Fitting a nanobody to a bacterial sterol carrier protein

How can one binder satisfy both greasy side chains, which favor burial, and charged ones, which resist losing their water? This site on a sterol carrier protein from Bacillaceae has both: helices offer phenylalanine, methionine and leucine, while a nearby strand and loop carry lysine and aspartate.

Target sequence: MSIHEKLTRLVEAMNSNPTHLSSLNAFYGFEIKDQEENYSVKFEQNRVELLEELIENTDCTLRLKGKHLEELIDGTLNATSAFMMGKIKVDGDLTLALKLQNILKEYRQ

Starting nanobody: DVQLVESGGGLVQPGGSLRLSCAASESISGIYNLAWYRQGPGEQRELVAVILKSGLTLYADSVKGRFTISRDNAKNMVYLLMSNLRPEDTAVYYCNRGDTGPWGQGTQVTVSS

Predicted starting complex, target first:
């Protein structure tokens, strides 16, 4: 399953049942270093939008390999550990990366 | 834009303590992530500790319980208090606001008997 497909399914699940979004209002960027792909995921007003580009005004941009993004979504990679080990680089508010991890727990599978 | 200058390194015996200082050229009160990194001989630079604007701290497993990061926004300072030092803590220590550079000269910490 491609990164795009995983993100699409994730965003669809979140919009289908937004009760676990915890009032998040933040714009995330994902720079997929080994696949020349960029994404933005906008959390706003209890809804989620996926864009196939890196927007200019993200609050938190994660720079990582596609494998590591898959592992974050699947719950096999701890975001704090990955950040401390350098598997994930974060531009902007690191607190938002930690919040995203907590939200992802509610939408696995 | 923000220049960060490290100081406070030196030679210390195993089990000893040091406090590193990081002076910023401009206000740090609005900076979300401030961090200490280190680079040992022949090794890649690694993240040691992070302090967020909120005051939340994160540590590498190798230093957890021994090192304490702090920030003083009024003085534009970041500190790393290192306790119970070991030879494997020997490195050049760098202060940065992210792994994006520019990097300062660092401050050498040598733990040797």
């Amino acid at each position: 399953m491609s990164i795009h497909e995983k993100l699409t399914r994730l965003v669809e699940a979140m919009n289908s049942n937004p009760t676990h979004l915890s009032s998040l209002n933040a714009f995330y960027g994902f720079e997929i270093k080994d696949q020349e792909e960029n994404y933005s995921v906008k959390f706003e007003q209890n809804r989620v939008e996926l864009l196939e580009e890196l927007i200019e005004n993200t609050d938190c941009t994660l720079r990582l390999k596609g494998k590591h993004l898959e592992e974050l979504i699947d719950g096999t990679l701890n975001a704090t550990s990955a950040f401390m080990m350098g598997k994930i680089k974060v531009d902007g508010d690191l607190t938002l990366a930690l919040k995203l991890q907590n939200i992802l727990k509610e939408y696995r599978q | 834009d923000v220049q960060l200058v490290e100081s406070g390194g030196g030679l210390v015996q195993p089990g000893g303590s040091l406090r590193l200082s990081c002076a910023a050229s401009e206000s740090i009160s609005g900076i979300y992530n401030l961090a200490w990194y280190r680079q040992g001989p022949g090794e890649q630079r690694e993240l040691v500790a992070v302090i967020l604007k909120s005051g939340l701290t994160l540590y590498a497993d190798s230093v957890k319980g021994r090192f304490t990061i702090s920030r003083d926004n009024a003085k534009n300072m970041v500190y790393l208090l290192m306790s119970n030092l070991r030879p494997e803590d020997t490195a050049v220590y760098y202060c940065n606001r992210g792994d994006t550079g520019p990097w300062g000269q660092g401050t050498q910490v040598t733990v040797s008997s």

Residues are numbered sequentially along each chain, without an antibody numbering scheme. All structures and outcomes here are model predictions, with no experimental test behind them. Each round makes one or more swaps in the incumbent, the best nanobody so far, and compares the result with it.

Problem. What does Tyr32Asp do in CDR1, the first binding loop?

Solution. Predicted binding is weaker. Tyr32 packs against the target's Asp93, whereas the variant has no reliable pose. Removing the ring and bringing like charges together may both hurt.

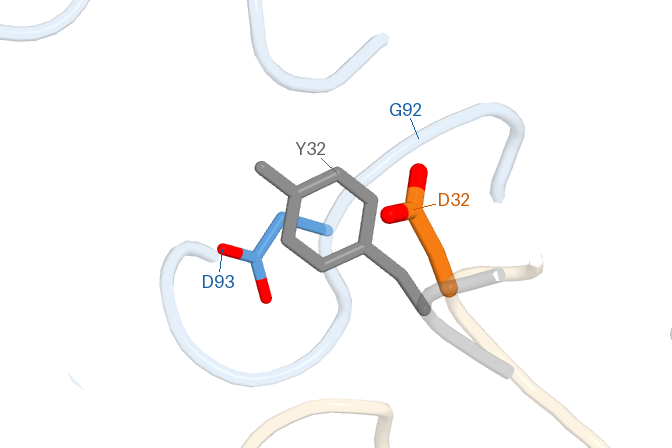
Tyr32Asp beside the target's Gly92 and Asp93, with the old side chain gray, the new one orange and target residues blue. Each close-up shows one of several predicted models, with close polar atoms joined by dashes; the text counts only contacts that most of the models share.

Problem. How does the longer acid of Tyr32Glu fare?

Solution. Computed binding goes down, and the complex is again uncertain. Glutamate reaches farther than aspartate, but it still puts a negative charge where a ring lay against the target's Asp93.

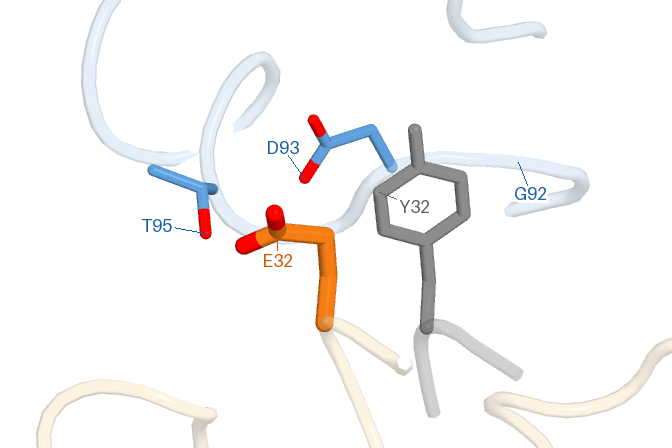
Tyr32Glu with the target's Gly92, Asp93 and Thr95.

Problem. What follows from Leu52Asn in CDR2?

Solution. Predicted affinity is lower. Leu52 rests on the target's Leu94, and asparagine is a polar residue of similar size. With no dependable pose for the variant, the contacts leave the cause open.

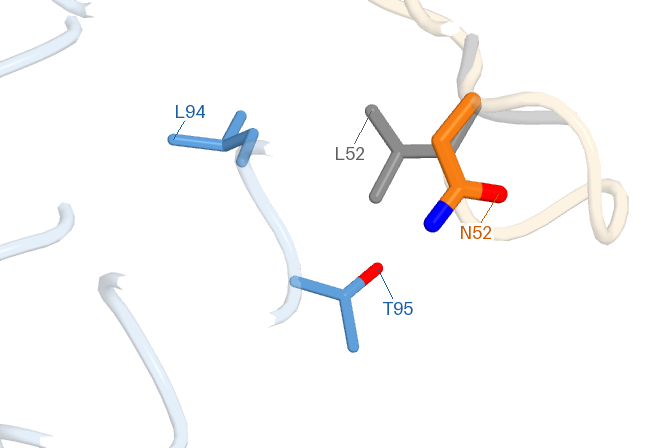
Leu52Asn, laid onto the earlier design's pose, near the target's Leu94 and Thr95.

Problem. And Leu56Phe, farther along CDR2?

Solution. Predicted binding is reduced. Leu56 only grazes the target's Leu98, and the model cannot place the variant with confidence. So faint an original contact does little to explain the loss.

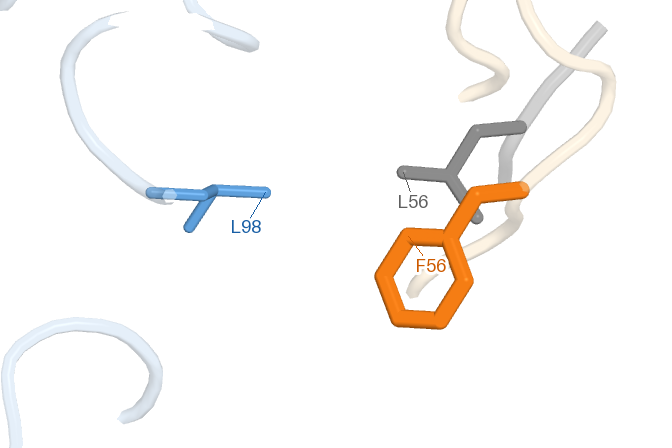
Leu56Phe near the target's Leu98.

Problem. What happens with Val50Phe, also in CDR2?

Solution. The swap lowers predicted affinity and leaves the docking in doubt. Val50 already sits against the target's Phe83, so a much larger side chain may crowd the interface.

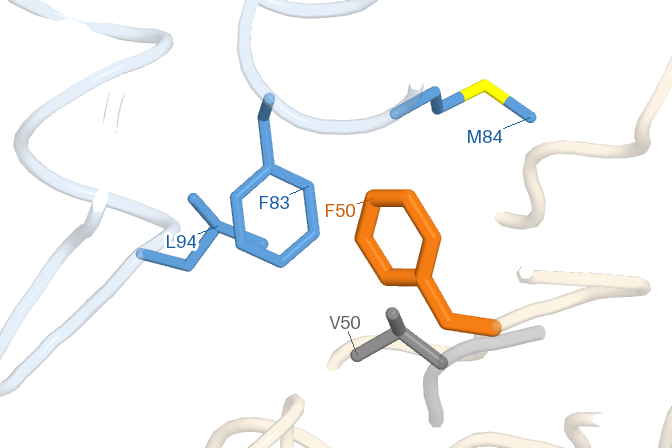
Val50Phe with the target's Phe83, Met84 and Leu94.

Problem. What does a ring do in Leu52Phe?

Solution. Computed binding goes down. Leucine's contact with the target's Leu94 gives way to an unsettled pose. Both residues are hydrophobic, which points to the ring's size or shape as a possible cause.

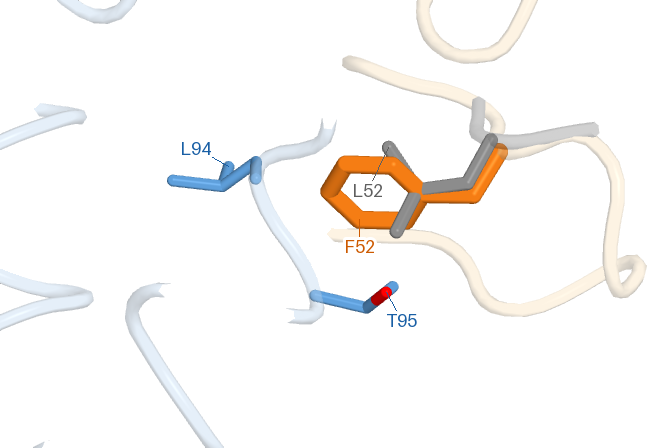
Leu52Phe beside the target's Leu94 and Thr95.

Problem. How does the isomeric swap Leu52Ile compare?

Solution. Predicted binding is essentially unchanged. Isoleucine meets the target's Leu94 as leucine does, and the binder's Tyr32 picks up a contact with the target's Gly92. The shifted branch seems tolerated, and the starting design remains the incumbent.

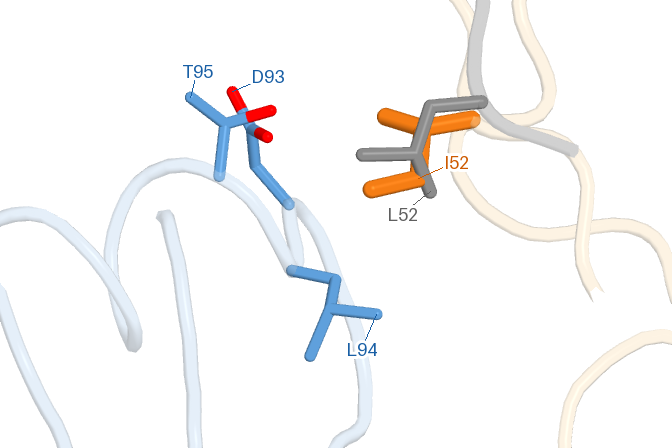
Leu52Ile with the target's Asp93, Leu94 and Thr95.

Problem. What comes of Asn33Ile/Leu58Asp, spanning CDR1 and CDR2?

Solution. Predicted binding is weaker, with no trustworthy pose. Asn33 hydrogen-bonds to the backbone of the target's Gly92, which an isoleucine side chain cannot do. Leu58 lies on the target's Thr80 and Met84, where a charge could be costly to bury. Either swap could be responsible.

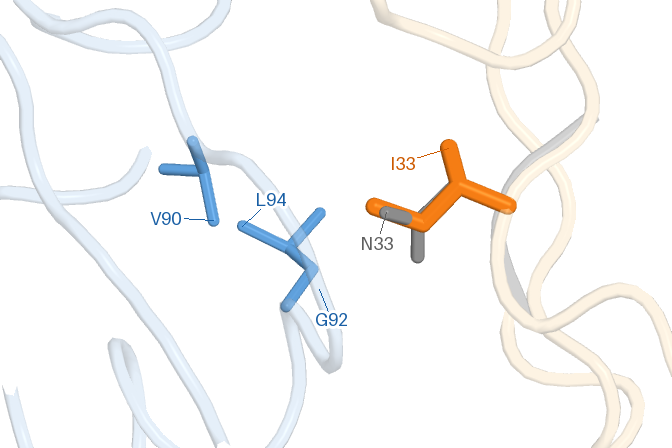
Asn33Ile from the double swap, laid onto the earlier design's pose, with the target's Val90, Gly92 and Leu94.

Problem. What about Leu58Phe/Asp99Ser, in CDR2 and CDR3?

Solution. The pair reduces predicted binding, and the model settles on no clear complex. Phenylalanine adds bulk where leucine meets the target's Thr80 and Met84, while serine gives up Asp99's salt bridge to the target's Lys89. Their effects cannot be separated.

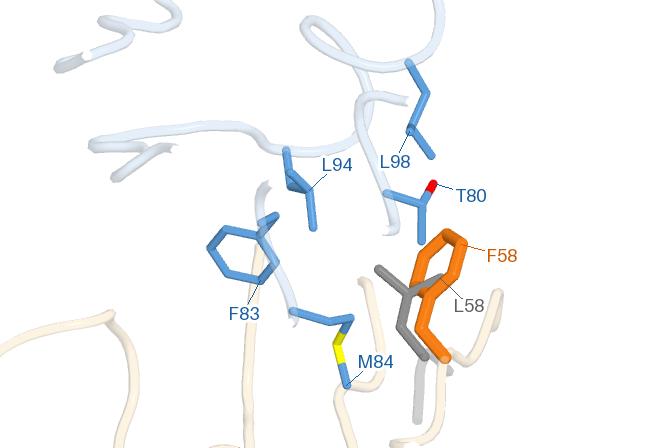
Leu58Phe from the double swap, with the target's Thr80, Phe83, Met84, Leu94 and Leu98.

Problem. What if Tyr32Gly removes a side chain altogether?

Solution. Predicted affinity is lower and the pose is unreliable. Glycine brings no charge, so repulsion from the target's Asp93 cannot explain every loss here. All three variants lack the ring, suggesting that its packing or its support of the loop matters.

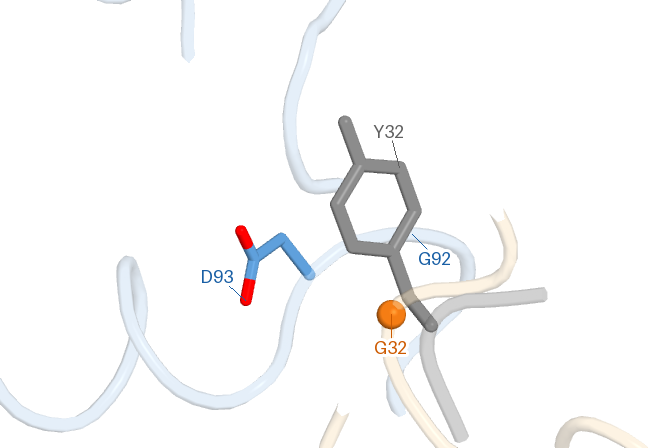
Tyr32Gly beside the target's Gly92 and Asp93.

Problem. How does CDR2 respond to Val50Leu/Tyr59Leu?

Solution. Computed binding goes down, without a convincing pose. Val50 packs against the target's Phe83, while Tyr59 just brushes the target's Met84. Crowding at position 50 would fit the earlier phenylalanine result, but the loss of tyrosine could also contribute.

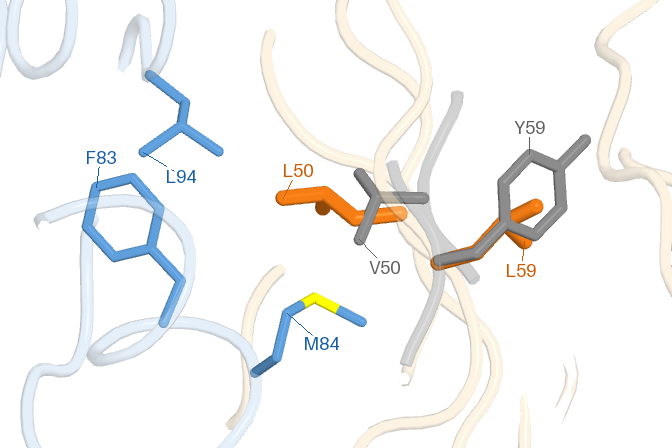
Val50Leu/Tyr59Leu with the target's Phe83, Met84 and Leu94.

Problem. What does reversing a CDR3 charge with Asp99Lys do?

Solution. Predicted binding is weaker. Asp99 both touches the target's Lys89 and forms a salt bridge with it, whereas the variant cannot be docked with confidence. Attraction has probably turned into repulsion.

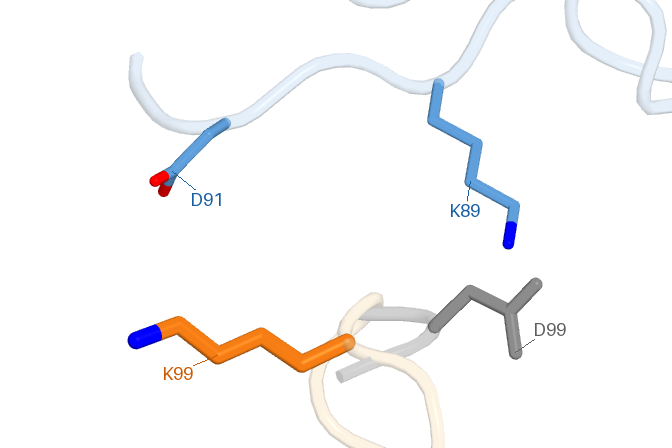
Asp99Lys near the target's Lys89 and Asp91.

Problem. What is the effect of Leu58Gly on its own?

Solution. Predicted binding is reduced, and the arrangement of the chains is uncertain. Glycine has no side chain to replace leucine's cover over the target's Thr80 and Met84. This single swap suggests that the nonpolar packing there is useful.

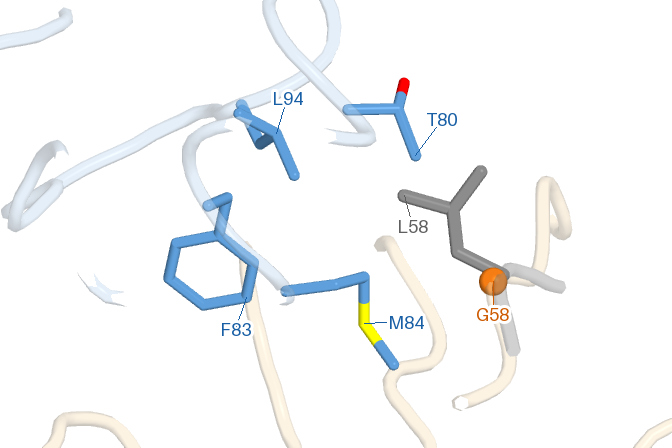
Leu58Gly with the target's Thr80, Phe83, Met84 and Leu94.

Problem. What results from Tyr32His/Thr100Arg, in CDR1 and CDR3?

Solution. Predicted binding is stronger, and this variant becomes the incumbent. His32 keeps a ring against the target's Asp93 and adds a hydrogen bond to it. Thr100 only skims the target's Asp91, and Arg100 makes similarly faint contact with the target's Asp91 and Arg63. Histidine offers the more visible explanation, but neither swap is tested alone.

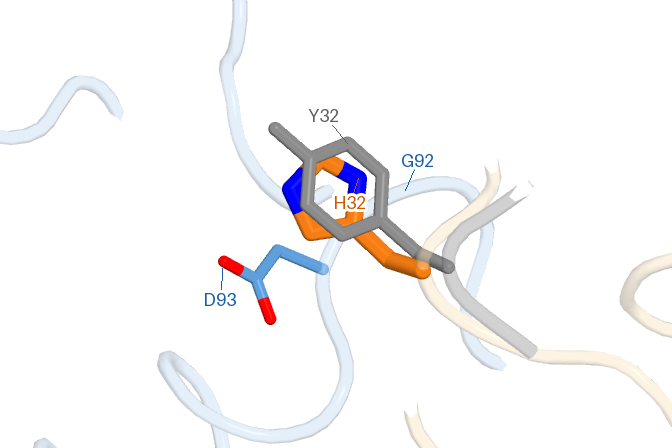
Tyr32His from the double swap, beside the target's Gly92 and Asp93.

Problem. With those two swaps in place, what does Leu52Ser do?

Solution. Computed binding goes up, and the swap is kept. Where leucine packs on the target's Leu94, serine barely reaches that residue or Thr95 beside it. However, the binder's Val50 and Leu56 now pack against the target's Leu94, and Leu56 against its Leu98 too, while the binder's Leu58 loses the target's Met84. A small residue may let its neighbors settle closer. That would be room the larger asparagine does not provide, although it was tried in a different incumbent.

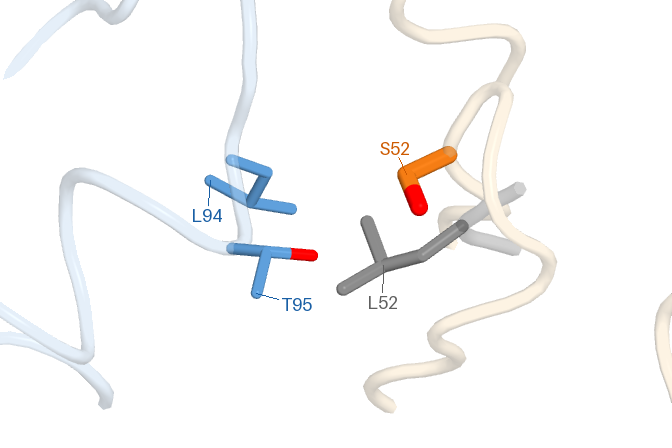
Leu52Ser near the target's Leu94 and Thr95.

Problem. What happens when Asn33Trp is added in CDR1?

Solution. Predicted affinity is higher, giving a new incumbent. Asparagine's hydrogen bond to the target's Gly92 backbone is replaced by one from tryptophan to the target's Val90 backbone, and the large ring packs against the target's Phe83 and Leu94. The binder's Val50 and Leu58 gain contact with the target's Met84, while Val50 leaves the target's Leu94 and the binder's Leu56 loses its packing on the target's Leu98. Tryptophan probably suits this spot because it combines a broad nonpolar face with a hydrogen-bond donor.

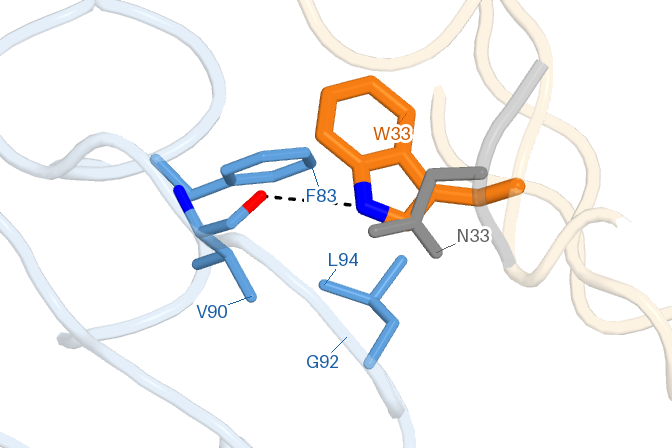
Asn33Trp with the target's Phe83, Val90, Gly92 and Leu94.

Problem. How does Arg100His in CDR3 compare?

Solution. Predicted binding stays about level, so the incumbent keeps Arg100. Arginine hardly touches the target's Asp91, whereas histidine hydrogen-bonds to it. The new bond may merely replace bonds to water.

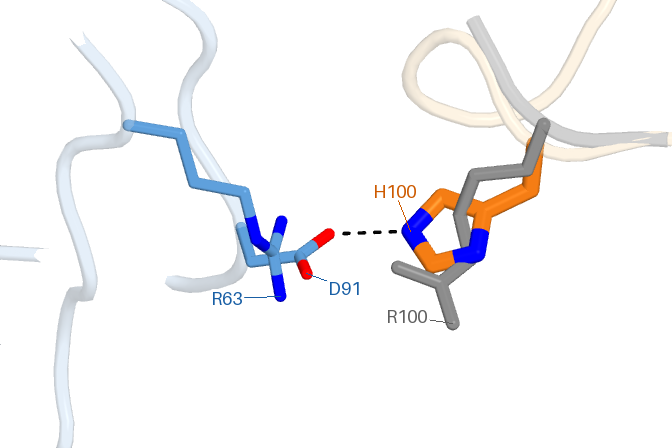
Arg100His with the target's Arg63 and Asp91.

The best design overall carries Tyr32His/Asn33Trp/Leu52Ser/Thr100Arg. Its predicted binding is far stronger than that of the start, though the modelled interface is only moderately confident.

Final nanobody: DVQLVESGGGLVQPGGSLRLSCAASESISGIHWLAWYRQGPGEQRELVAVISKSGLTLYADSVKGRFTISRDNAKNMVYLLMSNLRPEDTAVYYCNRGDRGPWGQGTQVTVSS

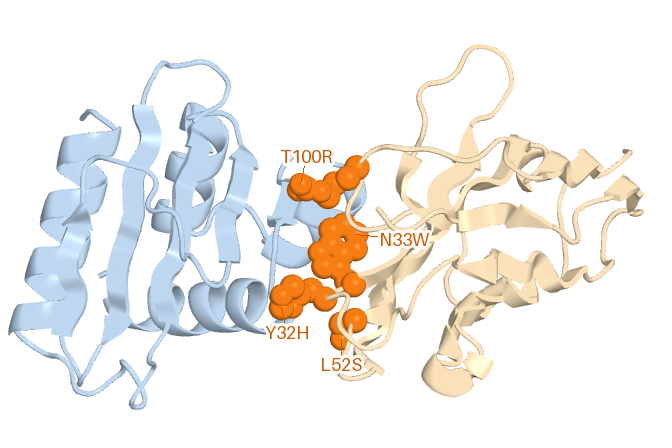
The whole final complex, with the target pale blue, the binder pale orange and side chains that differ from the start as orange spheres.

What does this target want? The predictions favor nonpolar cover for its helical patch. The binder's framework Leu47, together with Val50 and Leu58, packs on the target's Phe83 and Met84, with Leu58 also reaching the target's Thr80. Tryptophan at binder position 33 links that patch to the neighboring strand, lying on the target's Phe83 and Leu94 while bonding to its Val90 backbone.

On the polar side, the predictions favor an acid at binder position 99, opposite the target's Lys89, and a ring at 32. In the final model, His32 packs against the target's Gly92 and Asp93, without the hydrogen bond seen earlier. Small serine is favored at binder position 52, while arginine and histidine do about equally well at 100.

In the binder, the predictions argue against acids or glycine at 32, phenylalanine at 50, 52 or 56, asparagine at 52, glycine at 58 and lysine at 99.